Side-chain replacements in a minibinder against an Eisenbergiella tayi TetR protein

The target is the transcriptional regulator TetR C-terminal Firmicutes type domain-containing protein from Eisenbergiella tayi.

Target sequence: MFRIYSEHQNGKFYLSPYTDIMIDNDKLLIRQTLFNCIIKINCKPAWAQELLELLYMGVGEQVLLAYFKQNMSAEEAQKTVNNWLRMGVLE

Starting minibinder sequence: SEEEMERVKKLIIYHITSIFSPEEAVKALEKIEKAVEKVINAKEEGEYPLKVKVPKESGDRSFVIEMEPNKEEARELLEFLKEFKRALEALQ

Predicted starting complex, target first:
């Protein structure tokens, strides 16, 4: 397992500029265009929209983990954040 | 795995070149090399924490790497870091 990323001075995470986003009725899809990988989360559009707003403004790791925990375990939330860093979706 | 190591290398290249000038990148890579050498030189076999944060001196970004490589992975990483550093030096 590994995490490799750019950390901003304010300690917050953002979406990579190399992402394409699709939200539909039952999922959020994110394609990382530089590494050509796809992430899918089953969720309602409102949840996805709020997540994207948080990431646009910048979100601390603990707040982001709490947000994911609304729909998954603490372990799954941590794995999700780590995976998004591994795939270059977060930076 | 080979796939994971290739992703590690790509992420290192991407973030280092995004944060640092070539001269700053060489210094950042040297700092990471020292940490990787500690893993290689550990007395016991196994997986060891590699955690390095390299701030840009006058900027708002830092490069962060957090891994638990075994010694074989650490040697491969060290070789890659030296190659990357040589490539950056050739640009100067």
């Amino acid at each position: 397992m590994f995490r490799i990323y750019s950390e901003h001075q304010n300690g917050k995470f953002y979406l990579s500029p190399y992402t394409d986003i699709m939200i539909d009725n039952d999922k959020l899809l994110i394609r990382q265009t530089l590494f050509n990988c796809i992430i899918k989360i089953n969720c309602k559009p409102a949840w996805a929209q709020e997540l994207l707003e948080l990431l646009y403004m910048g979100v601390g790791e603990q707040v982001l983990l709490a947000y994911f925990k609304q729909n998954m375990s603490a372990e799954e939330a941590q794995k999700t954040v780590n995976n998004w860093l591994r795939m270059g979706v977060l930076e | 795995s080979e796939e994971e190591m290739e992703r590690v290398k790509k992420l290192i290249i991407y973030h280092i070149t995004s944060i640092f000038s070539p001269e700053e990148a060489v210094k950042a890579l040297e700092k990471i090399e020292k940490a990787v050498e500690k893993v290689i030189n550990a007395k016991e076999e196994g997986e060891y924490p590699l955690k390095v944060k390299v701030p840009k001196e006058s900027g708002d970004r830092s490069f962060v790497i957090e891994m638990e490589p075994n010694k074989e992975e650490a040697r491969e990483l060290l070789e890659f870091l030296k190659e990357f550093k040589r490539a950056l030096e050739a640009l100067q």

All structures and binding effects described here are computed estimates that await experimental confirmation.

The binder bearing R61Y is predicted to perform like the starting design, which remains the incumbent. Arg61, on the binder's second strand, rests against target His8, while tyrosine also reaches target Ser6 and Glu7. The broader contact brings no evident gain, and binder Val64 loses its packing against Glu7.

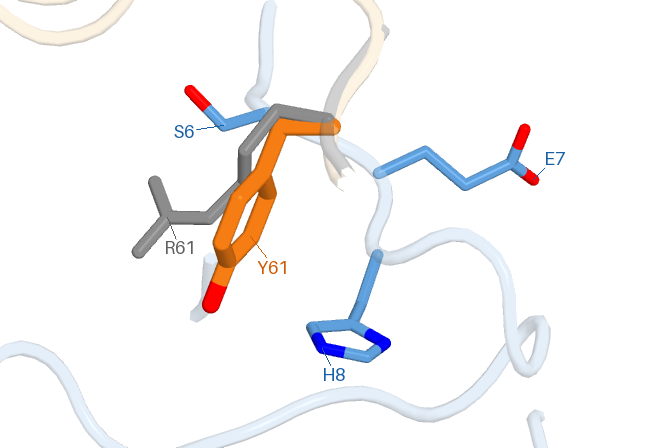
R61Y beside target Ser6, Glu7 and His8, with the old side chain in gray, the new one in orange and target residues in blue. Throughout, dashed lines are the polar contacts of just the one model drawn; some don't hold up in repeat predictions, and the text doesn't count them.

For I19N, the prediction is reduced binding. Ile19, in the binder's first helix, lies against target Ser6, whereas asparagine cannot be placed reliably. The branched shape of isoleucine may matter here, although the uncertain structure leaves this open.

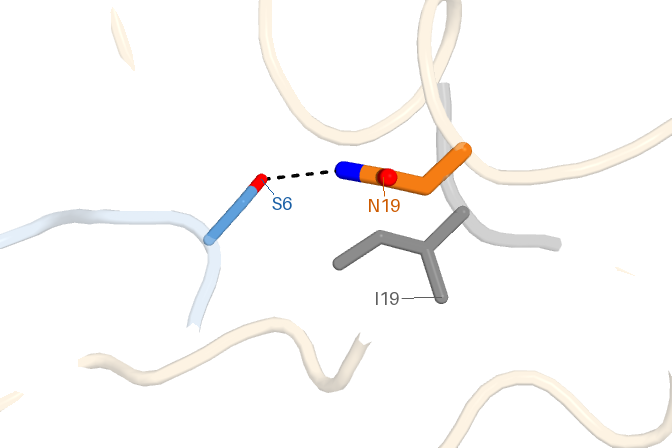
I19N beside target Ser6.

The V64K variant is predicted to be a far stronger binder and becomes the incumbent. Both residues at this second-strand position contact target Tyr5 and hydrogen-bond to it through the backbone, but lysine turns simple packing against target Glu7 into a salt bridge. This charge pairing probably explains the gain, which comes despite the loss of the bridge between binder Glu66 and target Arg3.

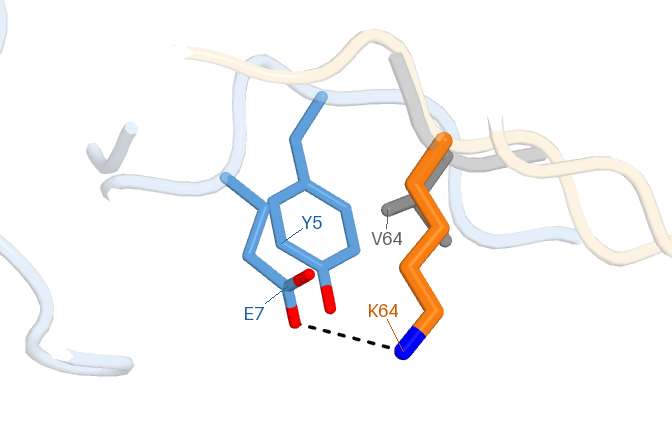
V64K with target Tyr5 and Glu7.

Computation for V8D+Y14F gives much weaker binding. In the binder's first helix, Asp8 keeps valine's contacts with target Phe2 and Ile4 and adds a salt bridge to target Arg86. Binder Phe14 stays against target Tyr18, Leu34 and Phe35 but lacks tyrosine's hydrogen bond to target Glu91. Nearby, binder Arg7 and Leu11 lose contact with Phe2. A charge among nonpolar groups is a plausible cost, but the two replacements cannot be separated.

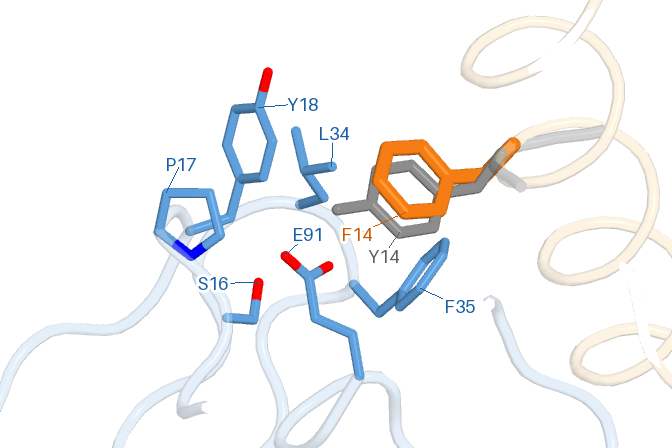
Y14F among target Ser16, Pro17, Tyr18, Leu34, Phe35 and Glu91.

The design bearing L11N+I19F is predicted to fall far below the incumbent. Binder Leu11, in the first helix, normally nestles among target Phe2, Ile4, Phe35 and Arg86, and binder Ile19 meets target Ser6. Neither new residue can be positioned with confidence. Removing leucine from a largely hydrophobic site is a likely penalty, though the bulky phenylalanine may contribute.

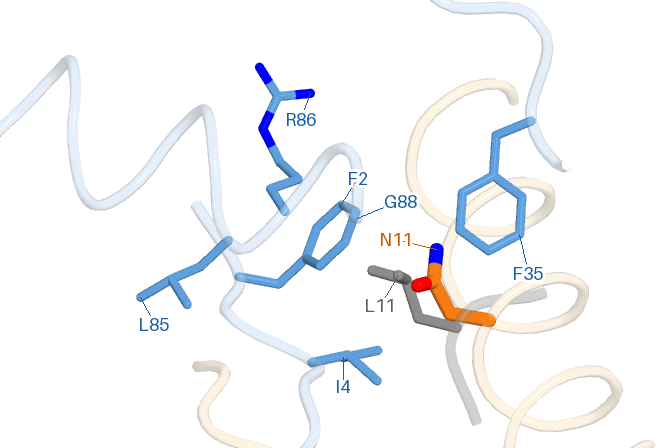
L11N among target Phe2, Ile4, Phe35, Leu85, Arg86 and Gly88.

For A87V, the prediction is essentially unchanged binding, and the incumbent stands. Neither alanine nor valine at this site in the binder's third helix makes lasting contact with the target.

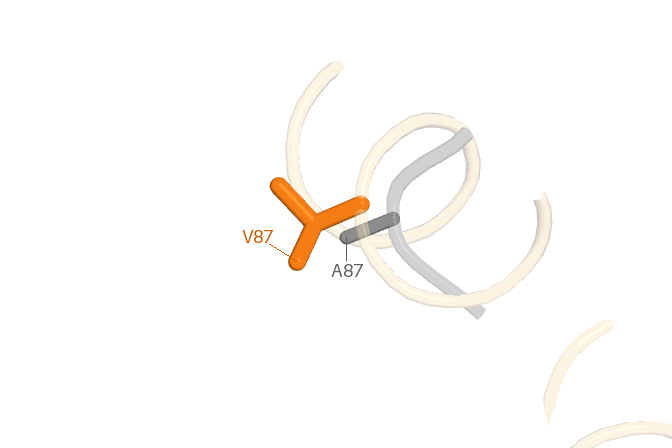
A87V, with no target residue near enough to draw.

The V39I+S62A variant is expected to bind more strongly, and both replacements are carried forward. Binder position 39, in the second helix, has no stable target contact with either residue, and second-strand position 62 keeps its backbone hydrogen bond to target Glu7. The new contacts arise elsewhere: binder Tyr14 hydrogen-bonds to target Ser16, binder His15 settles against target Ser6, and binder Arg61 bonds to the Ser6 backbone. This suggests a subtle reseating of the binder, which cannot be assigned to either replacement alone.

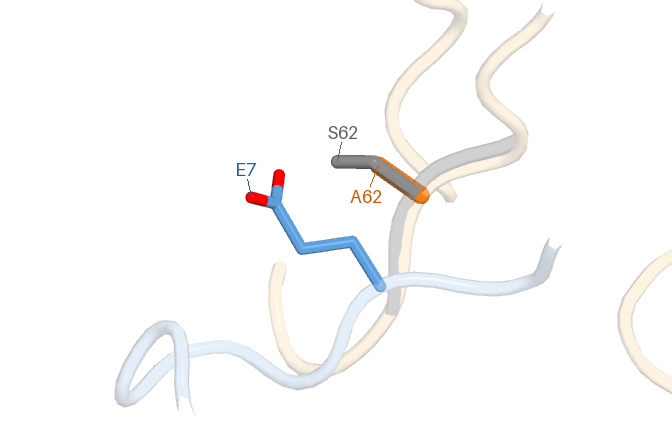
S62A beside target Glu7.

Computation for E4R gives weaker binding than the incumbent's. Glutamate and arginine at this first-helix site both touch target Phe2, but in the variant binder His15 no longer lies against target Ser6. Since Glu4 pairs with target Arg86 in the starting design, reversing its charge may introduce repulsion.

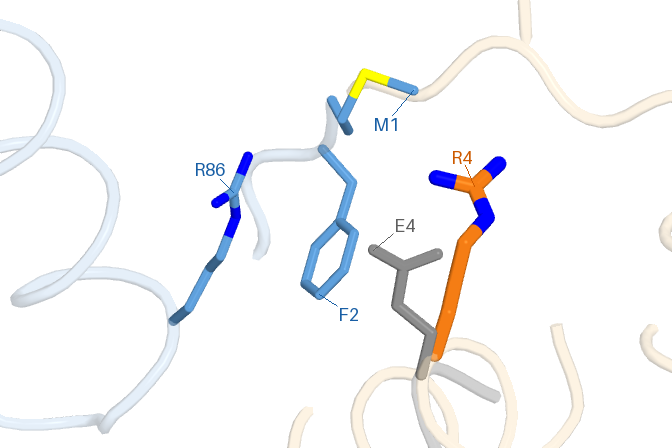
E4R with target Met1, Phe2 and Arg86.

The binder bearing A62R is predicted to underperform the incumbent. Arginine preserves the strand's backbone bond to target Glu7 and adds packing and a salt bridge to the same residue. However, binder Lys53 loses its own bridge to Glu7, and the recently gained hydrogen bonds of binder Tyr14 and Arg61 disappear. Although other polar contacts form along the strand, arginine appears to compete for an acid that already has partners.

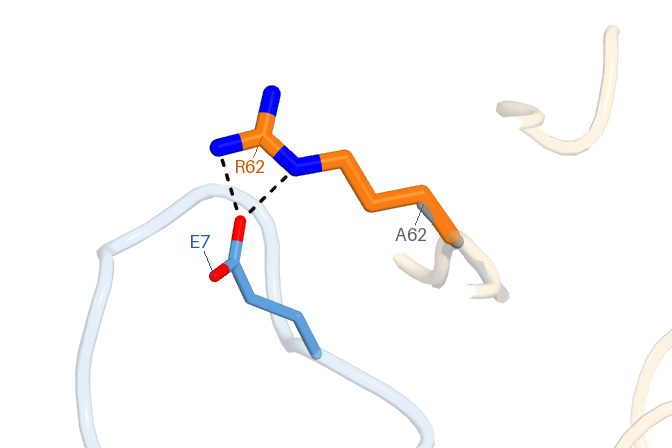
A62R beside target Glu7.

For K64M, the prediction is sharply reduced binding. Methionine retains the backbone bond to target Tyr5 and lies against Tyr5 and target Glu7, but cannot form lysine's salt bridge. Both uncharged residues examined here, valine and methionine, fare far worse than lysine, which points to positive charge as the important property.

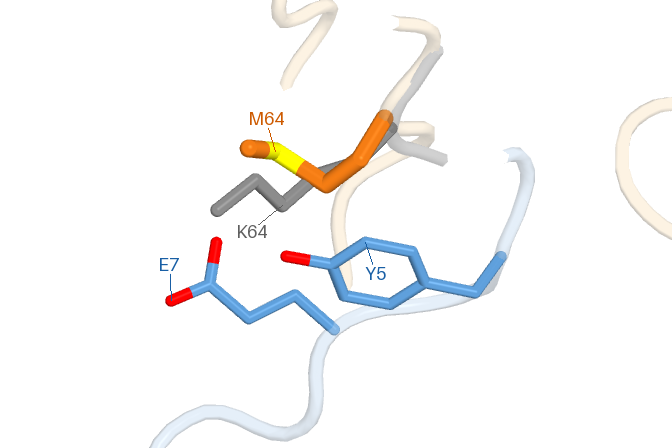
K64M with target Tyr5 and Glu7.

The R61K variant is modelled as a weaker binder than the incumbent. Lysine maintains arginine's contact with target His8 and its salt bridge to target Glu91, but neither touches target Ser6 nor hydrogen-bonds to its backbone. Tyrosine, tolerated in the starting design, does reach Ser6, so a broad, flat group able to meet this residue may matter more than charge alone.

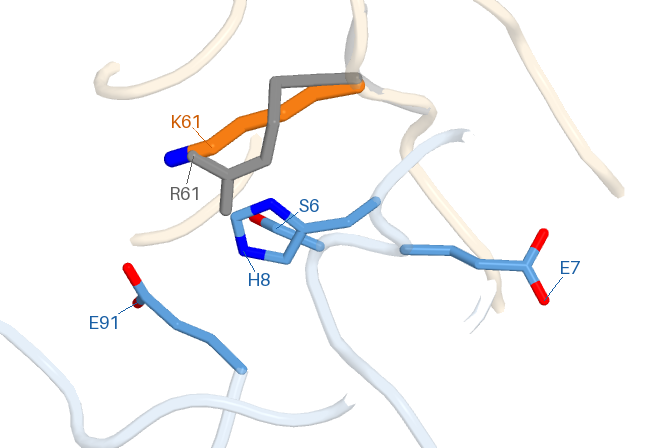
R61K with target Ser6, Glu7, His8 and Glu91.

Computation for L11H gives much weaker binding. Histidine keeps leucine's contacts with target Phe2, Ile4 and Phe35, and trades packing against target Arg86 for a hydrogen bond to its backbone. Neighbouring binder Ile12 loses contact with Ile4. A rigid, polar ring seems poorly suited to this hydrophobic site, consistent with the earlier design containing Asn11.

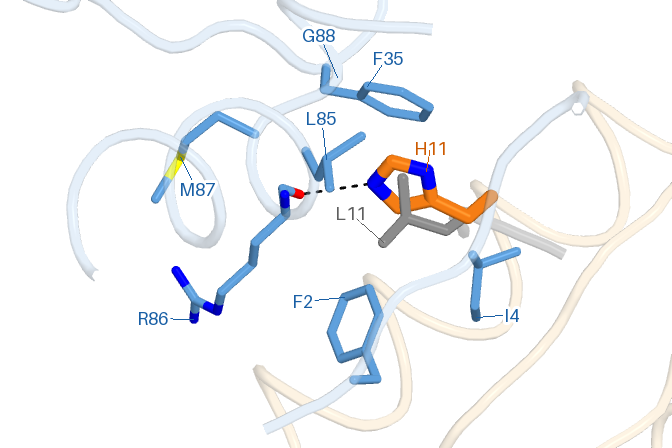
L11H among target Phe2, Ile4, Phe35 and Leu85 through Gly88.

The design bearing F63Y is predicted to perform far worse than the incumbent. Either ring on the binder's second strand lies against target Ile4, while binder Lys10 gains contact with target Phe35 and binder Arg7 loses contact with target Arg86. These shifts do not explain so large a drop. One possibility is that the added hydroxyl is buried without a partner.

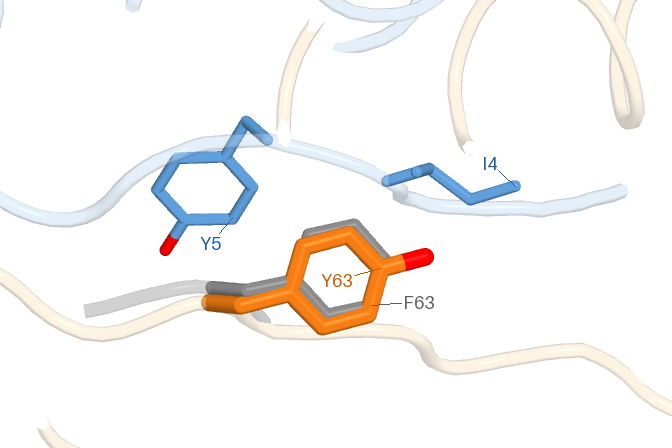
F63Y beside target Ile4 and Tyr5.

For H15S, the prediction is reduced binding. His15, in the binder's first helix, spans target Ile4, Tyr5 and Ser6 and hydrogen-bonds to both the backbone and side chain of Ser6. Serine retains only the Tyr5 contact. It is probably too short to do histidine's work, and new interactions, including a bond from binder Ser18 to target Ser6, apparently do not compensate.

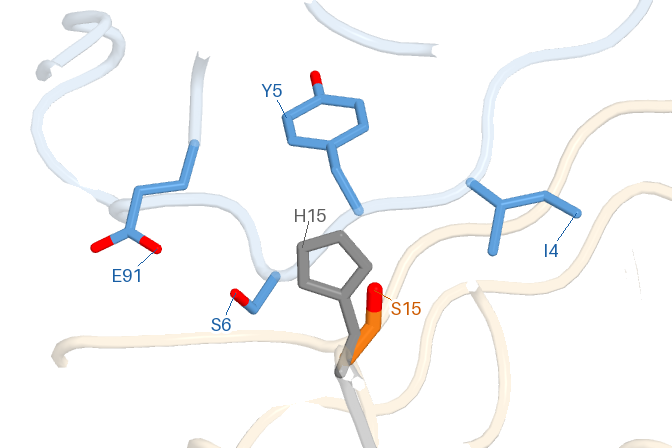
H15S with target Ile4, Tyr5, Ser6 and Glu91.

The I19T variant is predicted to be a stronger binder and becomes the incumbent. Threonine hydrogen-bonds to target Ser6, which isoleucine merely touches. The Ser6 side chain also gains a bond from binder Arg61 and loses one from binder His15. Because asparagine fares worse than isoleucine, polarity alone seems insufficient. Threonine may succeed by supplying a hydroxyl while keeping a beta-branched shape.

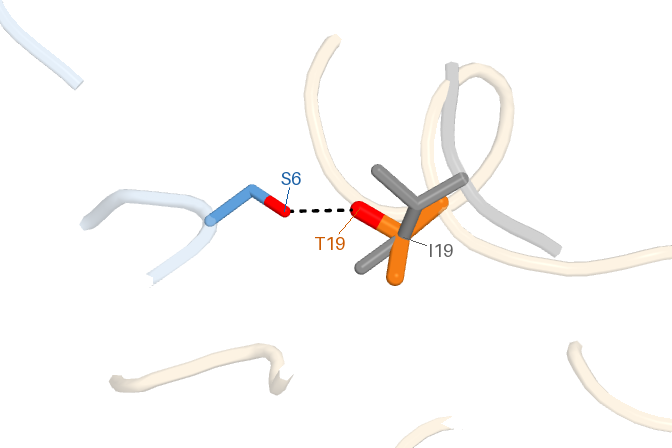
I19T beside target Ser6.

Computation for V54I gives essentially unaltered binding, so valine is retained. This position on the binder's first strand does not persistently engage the target with either side chain.

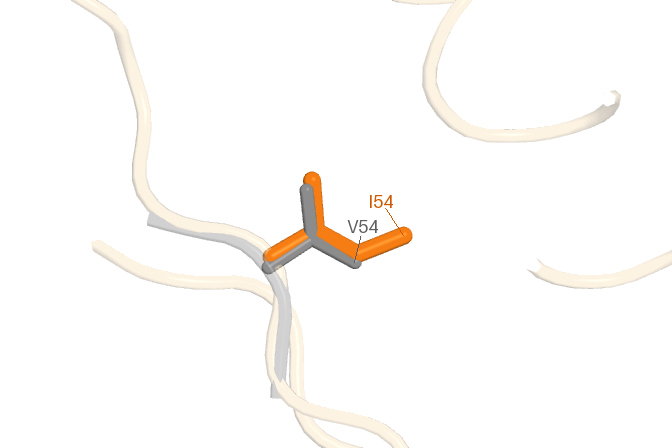
V54I, with no target residue close enough to show.

The binder bearing I65L is predicted to match the incumbent and is not adopted. Both isomers on the second strand rest against target Ile4, suggesting that this hydrophobic contact tolerates a change in branching.

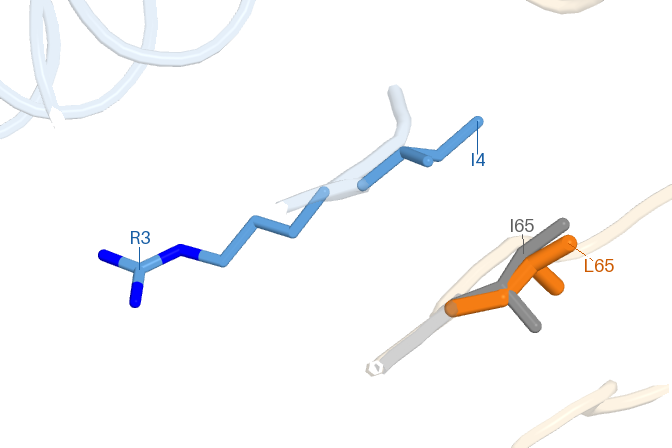
I65L with target Arg3 and Ile4.

For E68F+E72K, the prediction is no appreciable change in binding, and neither replacement is kept. Binder loop position 68 only grazes target Met1 before and after, and position 72, in the third helix, forms no sustained contact. Such marginal involvement probably explains why large chemical changes have so little effect.

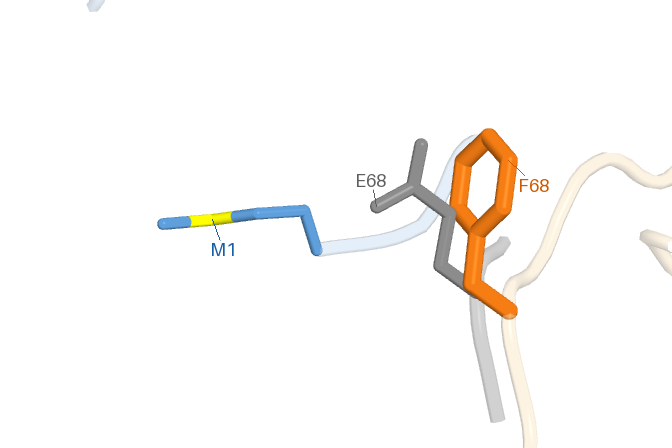
E68F near target Met1.

The Y14M+K31I variant is expected to bind more strongly than the incumbent, and both replacements are kept. Binder Met14 gives up tyrosine's hydrogen bonds to target Ser16 and Glu91, stays against target Tyr18, Leu34 and Phe35, and also reaches target Gly88. Binder position 31, in the second helix, has no regular target contact either way, while binder Arg61 loses its packing against target Ser6. Flexible methionine may fit the nonpolar patch better, but an indirect contribution from Ile31 cannot be excluded.

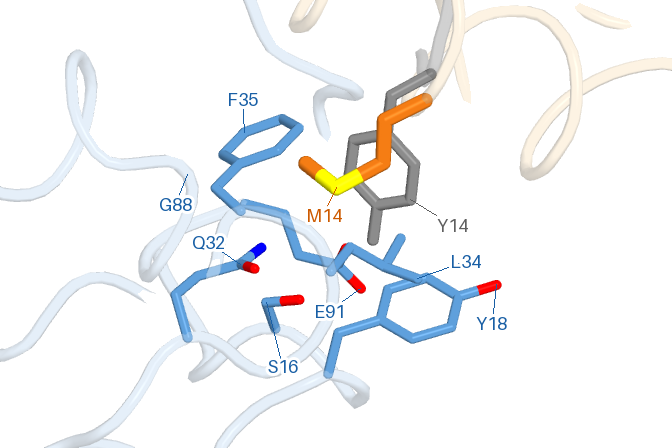
Y14M among target Ser16, Tyr18, Gln32, Leu34, Phe35, Gly88 and Glu91.

The best design overall carries Y14M+I19T+K31I+V39I+S62A+V64K. It is predicted to bind far better than the starting design, and its interface is modelled with confidence.

Final sequence: SEEEMERVKKLIIMHITSTFSPEEAVKALEIIEKAVEKIINAKEEGEYPLKVKVPKESGDRAFKIEMEPNKEEARELLEFLKEFKRALEALQ

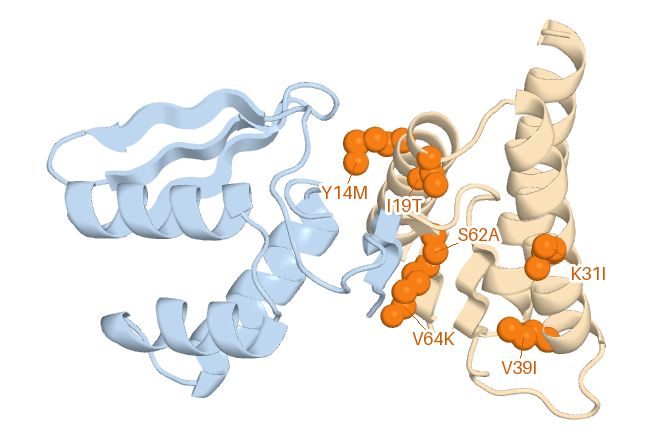
The final complex, with the target in pale blue, the binder in pale orange and side chains that differ from the start as orange spheres.

Taken together, the predictions favor a binder that pairs a strand with the target's N-terminal strand and lays a helix over the adjoining hydrophobic surface. The backbones of binder residues 60, 62, 64 and 66 bond to target Gln9, Glu7, Tyr5 and Arg3, respectively. Along this edge, the clearest preference is for lysine at 64, opposite target Glu7. Position 62 favors a small side chain over arginine, and position 61 favors arginine over lysine, apparently because it reaches target Ser6 as well as Glu91.

The hydrophobic part of the modelled interface rests on binder Val8, Leu11, Ile12, Phe63, Ile65 and Met67, which cover target Phe2 and Ile4. Methionine at binder position 14, examined only together with Ile31, extends this cover to target Tyr18, Leu34 and Phe35. Around target Ser6, the favored binder residues are histidine at 15 and threonine at 19, both able to hydrogen-bond to it.

The predictions disfavor added polarity at binder positions 11 and 63, and possibly a charge at 8, as well as arginine at 4, serine at 15, asparagine at 19 and loss of the positive charge at 64. A new salt bridge or hydrogen bond does not by itself improve predicted binding, since several designs gain one and still fall behind as neighbouring contacts are lost.